# Substitutions in a minibinder against a bacterial TNase-like protein

The target was a bacterial TNase-like domain-containing protein.

Target sequence: MHRRSSFPYYLALAAIVLFTTGLSTVTRGTVYGPYNDVEIVEVKDGDTVAVKVEVWPNTFIATDVRIRGIDTPETRNGVKSGQRIPECEIELGKEAKKYAQYLMLKAKKITLFNVDPSKTKYAGRISGNLLIDGHTFSDAMVESGHAVEYSGGKRLIWPC

Starting binder sequence: MSEEAKLYLELLRKLPDLNIFKNRLRLFEKLVEKFSEEEKKEIRKGVKEKRKEVEEEERKRKAQ

Predicted structure:
């Protein structure tokens, strides 16, 4: 009477299921780019830039790009995190905007990359990053002191 | 002219070719609105001169 040991089979099956279940819980959004030769239409504030970009031969989209991974001071009156935006923050925001405008004006080569259209709730806006003459725009904004690193959650009220 | 308007003229004049000029022109035009009428006139003259320059360079390149 020859019986196969079912114990190694059940252990191997359970291990396969646990491994595949672990893999199936990893989800990622698709990111797009790079897109070269980006037209800069307007700098709206230190972390938001209006662009026009060729995404297919002779096919262009015009969109705002929210720069991923940073936050800059607000440039307009309003409410943030339940508090009125102080005038001194607005002044810092205008300086951040001016610096971003300077970087875009002097640039020879601008590439849009790391585009995630699923990370916006507003029509006419996507999230992404810019490479400007070999340097990441978000890094330049942080290094200059005009932006802070930001990955979501409660936004900073700027010290001023 | 203000130092900022002089800087903008300098940056405009450094644009290397027609493609990059076209891809920055709307930003320049938007930003010029903050300058005085005298400064706007001078920068717009610079834009016309730069456009002529990069268009001529592009014609010469294509003729090769």
């Amino acid at each position: 009477m020859h019986r196969r040991s079912s114990f190694p089979y059940y252990l191997a099956l359970a291990a396969i299921v646990l491994f595949t279940t672990g893999l199936s819980t990893v989800t990622r959004g698709t990111v797009y780019g790079p897109y070269n030769d980006v037209e800069i239409v307007e700098v709206k504030d230190g972390d938001t830039v209006a662009v026009k970009v060729e995404v297919w031969p002779n096919t262009f989209i015009a969109t705002d790009v929210r720069i991923r991974g940073i936050d800059t001071p607000e440039t307009r009156n309003g409410v943030k995190s339940g508090q009125r935006i102080p005038e001194c923050e607005i002044e810092l925001g205008k300086e951040a905007k001016k610096y971003a405008q300077y970087l875009m004006l002097k640039a020879k080569k601008i590439t849009l990359f790391n585009v995630d259209p699923s990370k916006t709730k507003y029509a006419g806006r996507i999230s992404g990053n810019l490479l400007i003459d070999g340097h990441t725009f978000s890094d330049a904004m942080v290094e200059s002191g005009h932006a802070v690193e930001y990955s979501g959650g409660k936004r900073l009220i700027w010290p001023c | 002219m203000s130092e900022e308007a002089k800087l903008y003229l300098e940056l405009l004049r450094k644009l290397p070719d027609l493609n990059i000029f076209k891809n920055r022109l709307r930003l320049f035009e938007k930003l010029v609105e903050k300058f005085s009428e005298e400064e706007k006139k001078e920068i717009r003259k610079g834009v016309k001169e730069k456009r002529k320059e990069v268009e001529e360079e592009e014609r010469k390149r294509k003729a090769q």

All structures and outcomes described here are model predictions, and none has been checked by experiment.

## 1. F28N

F28, in the binder's second helix, rested against target L105. With asparagine in its place, computed binding went down sharply, and the binder could not be placed reliably. A small polar amide was probably a poor partner for the leucine.

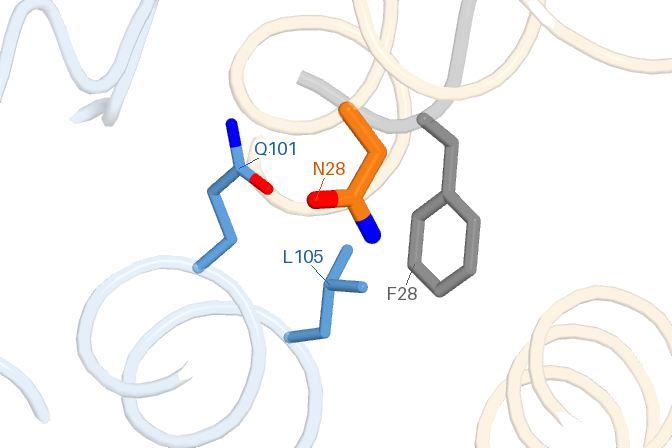
F28N overlaid on the earlier pose near target Q101 and L105, with the old side chain gray, the new one orange and target residues blue. Dashes in these pictures mark polar contacts in a single prediction; the text counts only contacts that most of the models share.

## 2. L11M and K30R

Binder L11, in the first helix, touched target Y102 and K106, while K30, in the second, formed a salt bridge with target E42. The two substitutions took computed binding far down. M11 kept the leucine's partners and added L105, and R30 kept the salt bridge, so the contacts did not explain the loss.

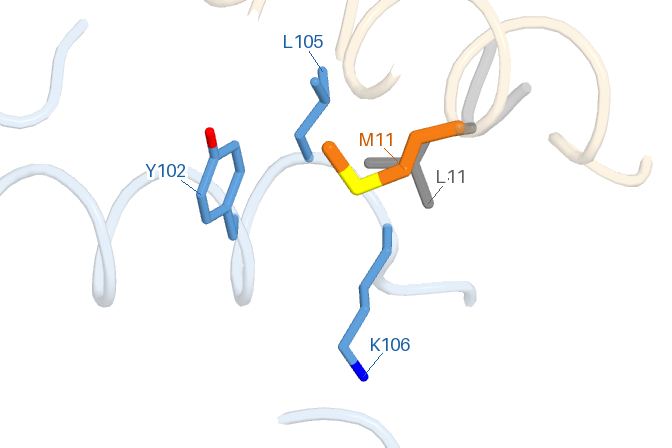
L11M beside target Y102, L105 and K106.

## 3. E4D and R24V

Binder E4, in the first helix, grazed target K98. R24, in the second, hydrogen-bonded to the backbone of target M104 and A107 and lay against I110. Computed binding went down steeply, leaving no dependable pose. Valine cannot make those side-chain hydrogen bonds, a plausible cause, although E4D may have contributed.

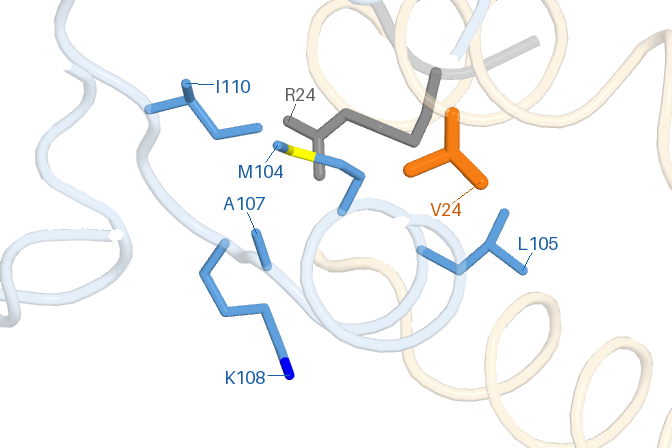
R24V overlaid on the earlier pose, with target M104, L105, A107, K108 and I110.

## 4. R24Y

This variant changed only binder R24, the residue bonded to the backbone of target M104 and A107. Computed binding again went far down, and the pose became uncertain. Arginine there reached the end of a target helix, where exposed carbonyls welcome hydrogen-bond donors and positive charge. Tyrosine's rigid ring and neutral hydroxyl presumably could not serve the same purpose.

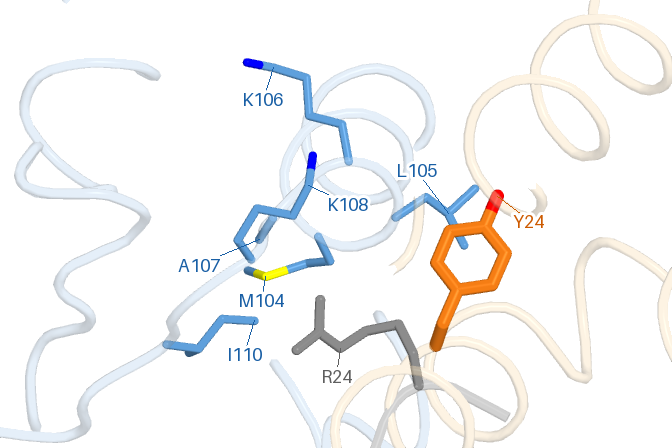
R24Y overlaid on the earlier pose, with target M104, L105, K106, A107, K108 and I110.

## 5. E4K and L27I

Binder E4 lay at the edge of target K98, whereas L27, in the second helix, nestled among target I40, E42, M104 and L105. The pair drove computed binding down heavily, and no clear pose emerged. Isoleucine branches nearer the backbone and may have fitted badly, or K4 may have repelled K98. The two effects could not be separated.

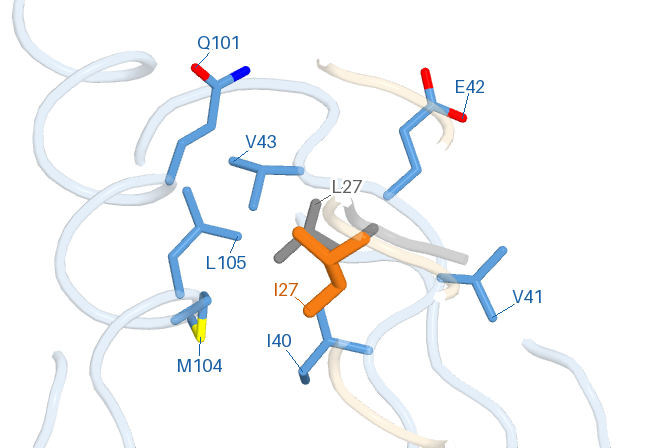
L27I overlaid on the earlier pose, with target I40, V41, E42, V43, Q101, M104 and L105.

## 6. N19S

N19, in the binder's second helix, only brushed target D37. Computed binding stayed about level with serine there, and the starting design remained the running best. S19 had no lasting target contact. Binder N23 gained a hydrogen bond to the backbone of target V38 but lost its packing there and its backbone bond with I40, while R24 lost touch with target I110. These small shifts apparently balanced out.

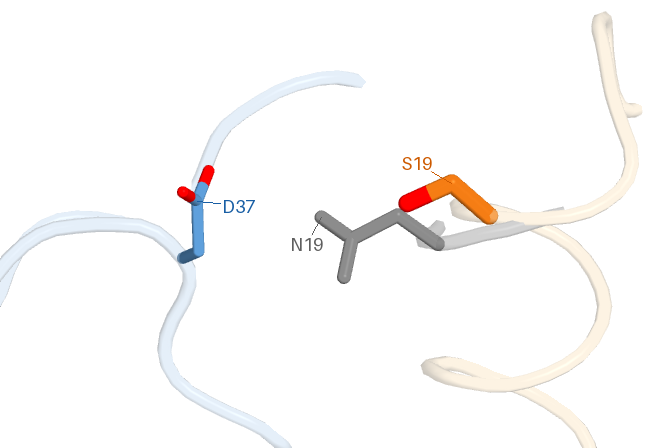
N19S beside target D37.

## 7. N23R and R24F

Binder N23 hydrogen-bonded to the backbone of target D37, touched V38 and E39, and shared a backbone-to-backbone bond with I40. Its neighbor R24 held the backbone of target M104 and A107. When both were replaced, computed binding went down greatly, with no trustworthy pose. Phenylalanine has no side-chain donor, and arginine may have been too long for the close approach at position 23.

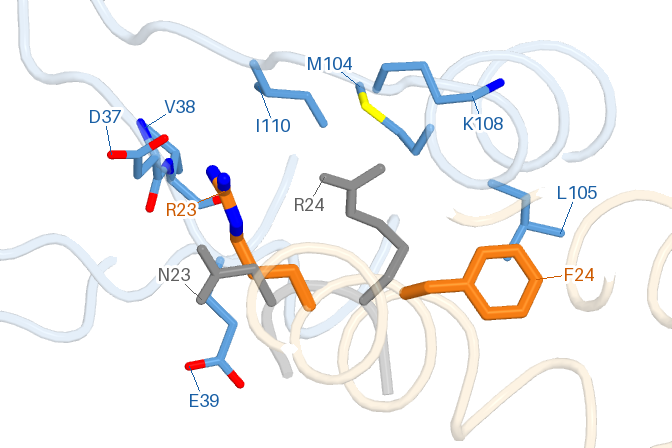
N23R and R24F overlaid on the earlier pose, with target D37, V38, E39, M104, L105, K108 and I110.

## 8. R24F and L31E

Here the replacement of binder R24, the partner of target M104, A107 and I110, accompanied a substitution at L31, which touched target Q101 and L105 from farther along the second helix. Computed binding went far down, and the binder found no convincing placement. Losing arginine's hydrogen bonds or setting a charge against L105 could each have been responsible.

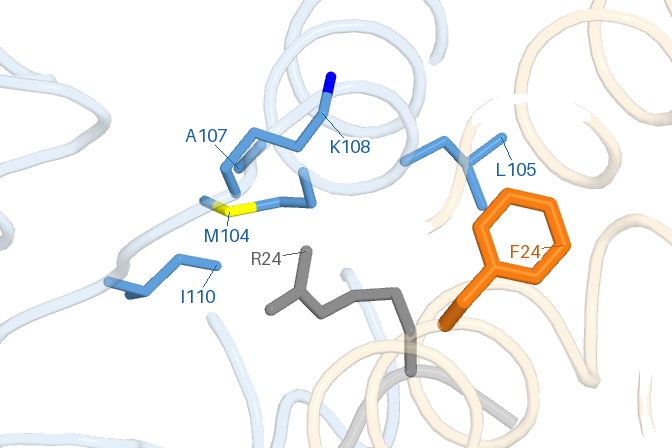
R24F overlaid on the earlier pose, with target M104, L105, A107, K108 and I110.

## 9. I20E

Binder I20, early in the second helix, leaned on K108 in a target loop. Glutamate sent computed binding down sharply, and the pose was no longer reliable. Although an acid might seem a natural partner for lysine, this position may have faced the lysine's hydrocarbon stem and backbone carbonyl, neither of which suits a carboxylate.

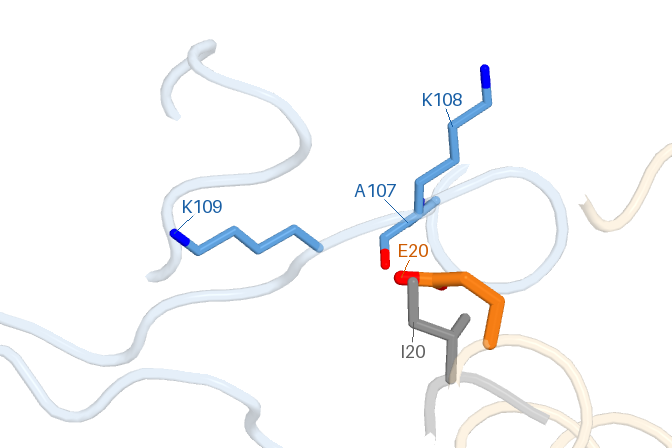
I20E beside target A107, K108 and K109.

## 10. L27Y

Binder L27 sat between the target strand bearing I40 and E42 and the helix bearing M104 and L105. With tyrosine, computed binding went down by a wide margin, and the placement was uncertain. The ring was probably too bulky for a space that accommodated leucine.

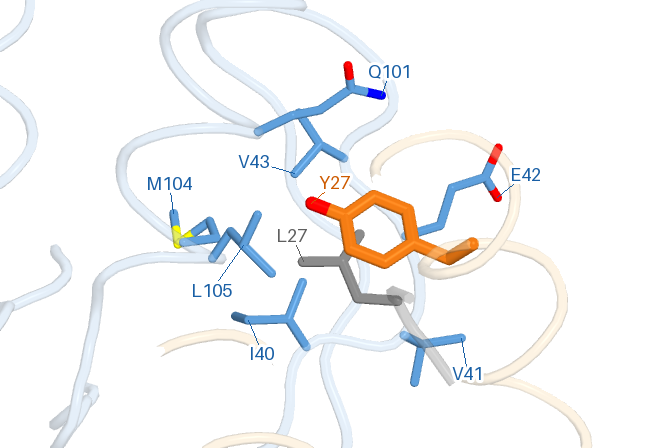
L27Y beside target I40, V41, E42, V43, Q101, M104 and L105.

## 11. I20T

Binder I20 offered target K108 only a nonpolar contact. With threonine, computed binding went up, and this variant became the running best. T20 still lay against K108 but also hydrogen-bonded to its backbone, and binder R24 gained contact with target A107. Threonine probably suited the site because it kept a compact, branched shape while adding a hydroxyl donor, which both isoleucine and glutamate lack.

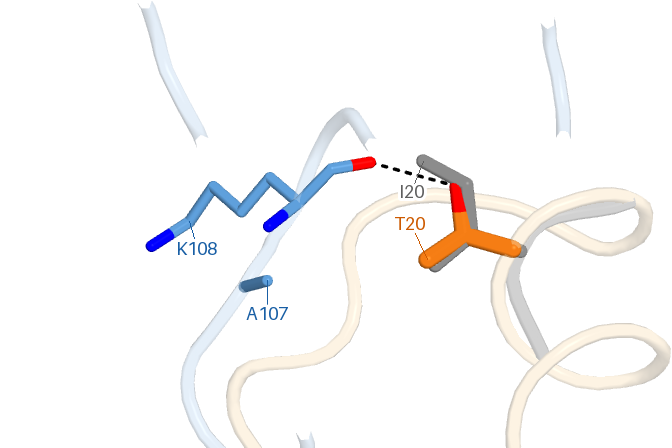
I20T beside target A107 and K108.

## 12. L31V

In the new running best, binder L31 touched Q101 and L105 on the target helix. Shortening it to valine brought computed binding far down and left the pose in doubt. In this background, the smaller side chain may have given too little support against the helix.

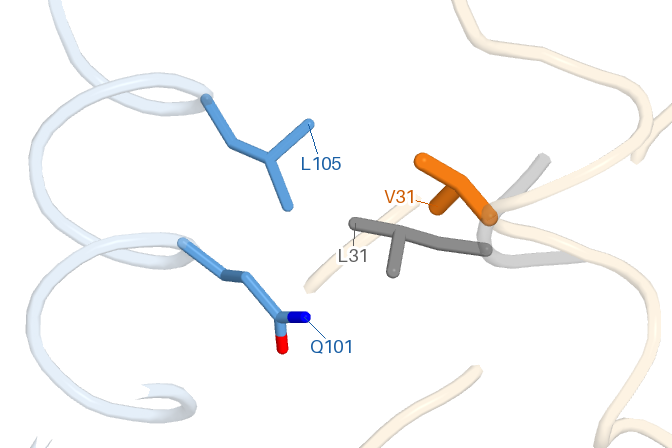
L31V overlaid on the earlier pose, with target Q101 and L105.

## 13. L7Y and L31V

Binder L7, in the first helix, rested on target Y102, and L31 met target Q101 and L105. Computed binding went up with the pair, and both substitutions joined T20 in the running best.

Y7 and V31 kept their predecessors' partners. Binder R24 lost a contact with target I40, and K34 came near the like-charged target K98, so the contacts offered no obvious source of the gain. Because this variant differed from the previous one only by L7Y, tyrosine made the difference when valine was present, perhaps by meeting Y102 with a broader surface. Whether V31 itself helped remained unknown.

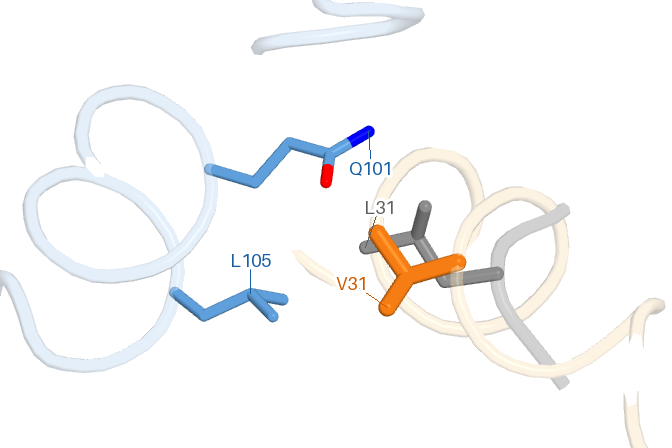
L31V beside target Q101 and L105.

## 14. N19Q

Binder N19, in slight contact with target D37, was lengthened to glutamine. Computed binding hardly moved, and the substitution was not kept. Q19 found no steady partner, although binder R24 gained contact with target L105. Together with the serine result, this suggested that position 19 contributed little.

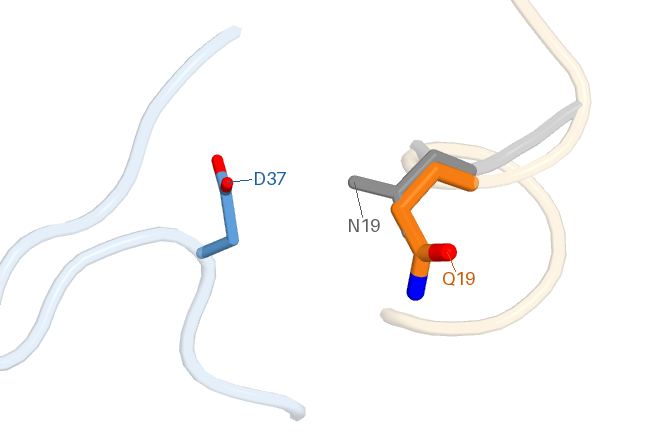
N19Q beside target D37.

## 15. P16W and R24N

P16, in a binder loop, touched target K108, and R24 bonded to the backbone of target M104 and A107. Computed binding went down severely, without a credible pose. Asparagine can donate hydrogen bonds but was probably too short to reach those carbonyls. Exchanging proline for bulky tryptophan may also have disturbed the loop.

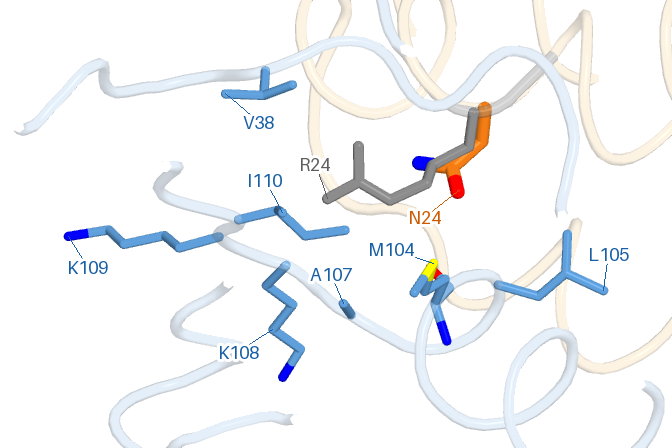
R24N overlaid on the earlier pose, with target V38, M104, L105, A107, K108, K109 and I110.

## 16. Y7F and F28M

Binder Y7 lay against target Y102, and F28 against target L105. These substitutions moved computed binding down, plainly though not drastically. F7 and M28 retained the same partners. The loss could have come from removing the hydroxyl at position 7, from trading a rigid ring for a flexible chain at position 28, or from both.

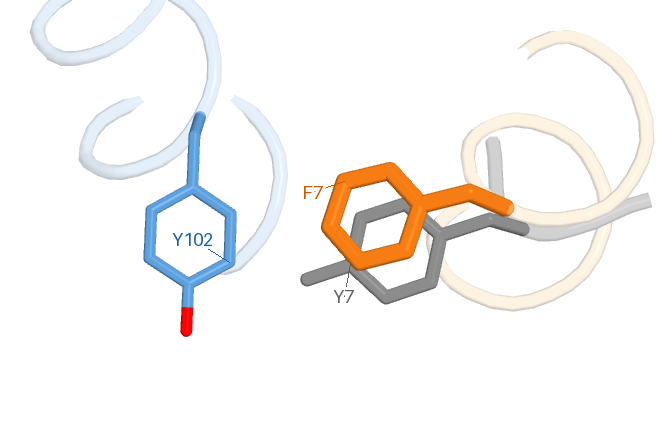
Y7F beside target Y102.

## 17. F28Y

This variant added only a hydroxyl to binder F28, the ring touching target L105. Computed binding went far down, and no reliable pose remained. Since asparagine had fared similarly, the position probably tolerated polar groups poorly, even on an aromatic ring.

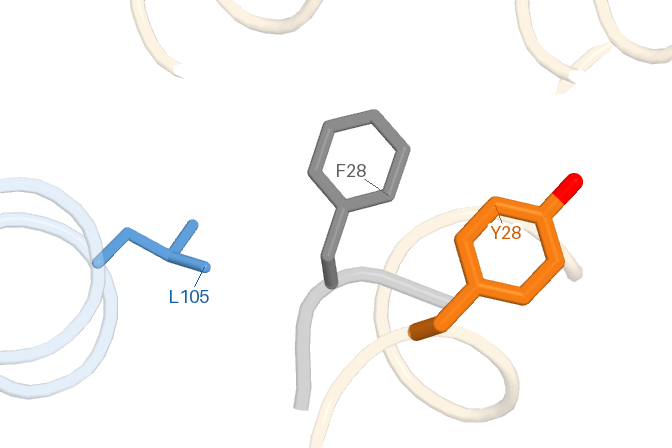
F28Y overlaid on the earlier pose, with target L105.

## 18. R24F and I43E

Binder R24 held the backbone of target M104 and A107, while I43, in the third helix, had no regular target contact. Computed binding went down sharply.

The binder shifted position, with F24 touching target L105 and E43 still making no steady contact. Binder N19 now bonded to the backbone of target A107, and N23 to that of L105. In the first helix, E4, Y7 and Y8 lost their respective contacts with target K98, Y102 and L105. Removing arginine may have released the original pose, although E43 could also have unsettled the binder's fold.

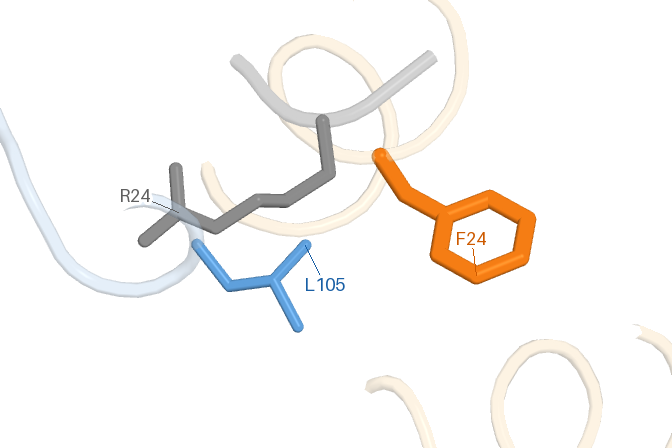
R24F beside target L105, with the old binder overlaid on the new pose.

## 19. T20A and R24L

Binder T20 hydrogen-bonded to the backbone of target K108, and R24 to that of M104 and A107. With both replaced, computed binding went far down, and the binder could not be positioned with confidence. Neither new side chain can form hydrogen bonds, which probably left this stretch of target backbone without partners.

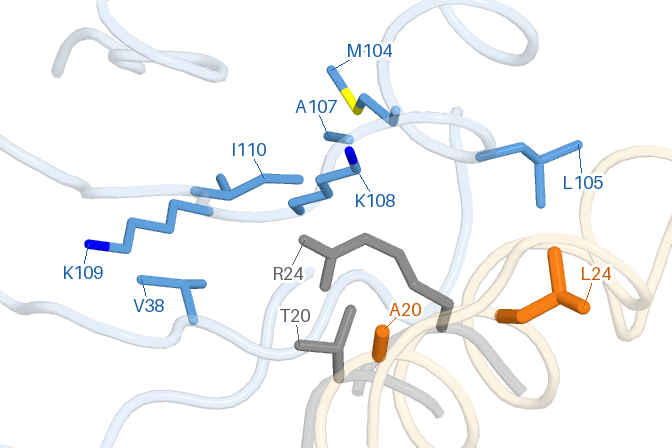
R24L and T20A overlaid on the earlier pose, with target V38, M104, L105, A107, K108, K109 and I110.

## The final design and what the target favored

The best design overall was variant 13, carrying L7Y, I20T and L31V. Its computed binding was far above that of the starting design, and its interface was predicted with confidence.

Final binder sequence: MSEEAKYYLELLRKLPDLNTFKNRLRLFEKVVEKFSEEEKKEIRKGVKEKRKEVEEEERKRKAQ

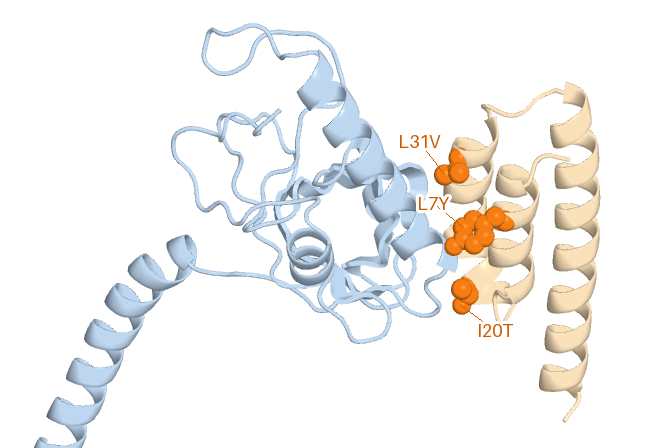
The final complex, with the target pale blue, the binder pale orange and the side chains that differ from the start as orange spheres.

The predictions favored hydrogen-bond donors aimed at the target backbone from M104 to K108. Binder position 24 called for arginine: every variant lacking it fell far behind, although only tyrosine was tried alone. Position 20 did best with threonine and poorly with glutamate.

Around target L105, the predictions favored closely fitted nonpolar side chains, with leucine at binder position 27 and phenylalanine at 28. Tyrosine was unfavorable at either position, as was asparagine at 28. Tyrosine was preferred at position 7, against target Y102, and valine at 31 was tolerated only in its company.

Binder Y8, L11 and P16 supplied further packing, N23 met the target backbone at D37 and I40, and E4 and R26 formed salt bridges with target K98 and E39, but none of these residues was varied alone. Position 19 accepted serine or glutamine with little effect. Above all, the predictions argued against removing the backbone-binding arginine or bringing extra bulk or polarity into the patch around target L105.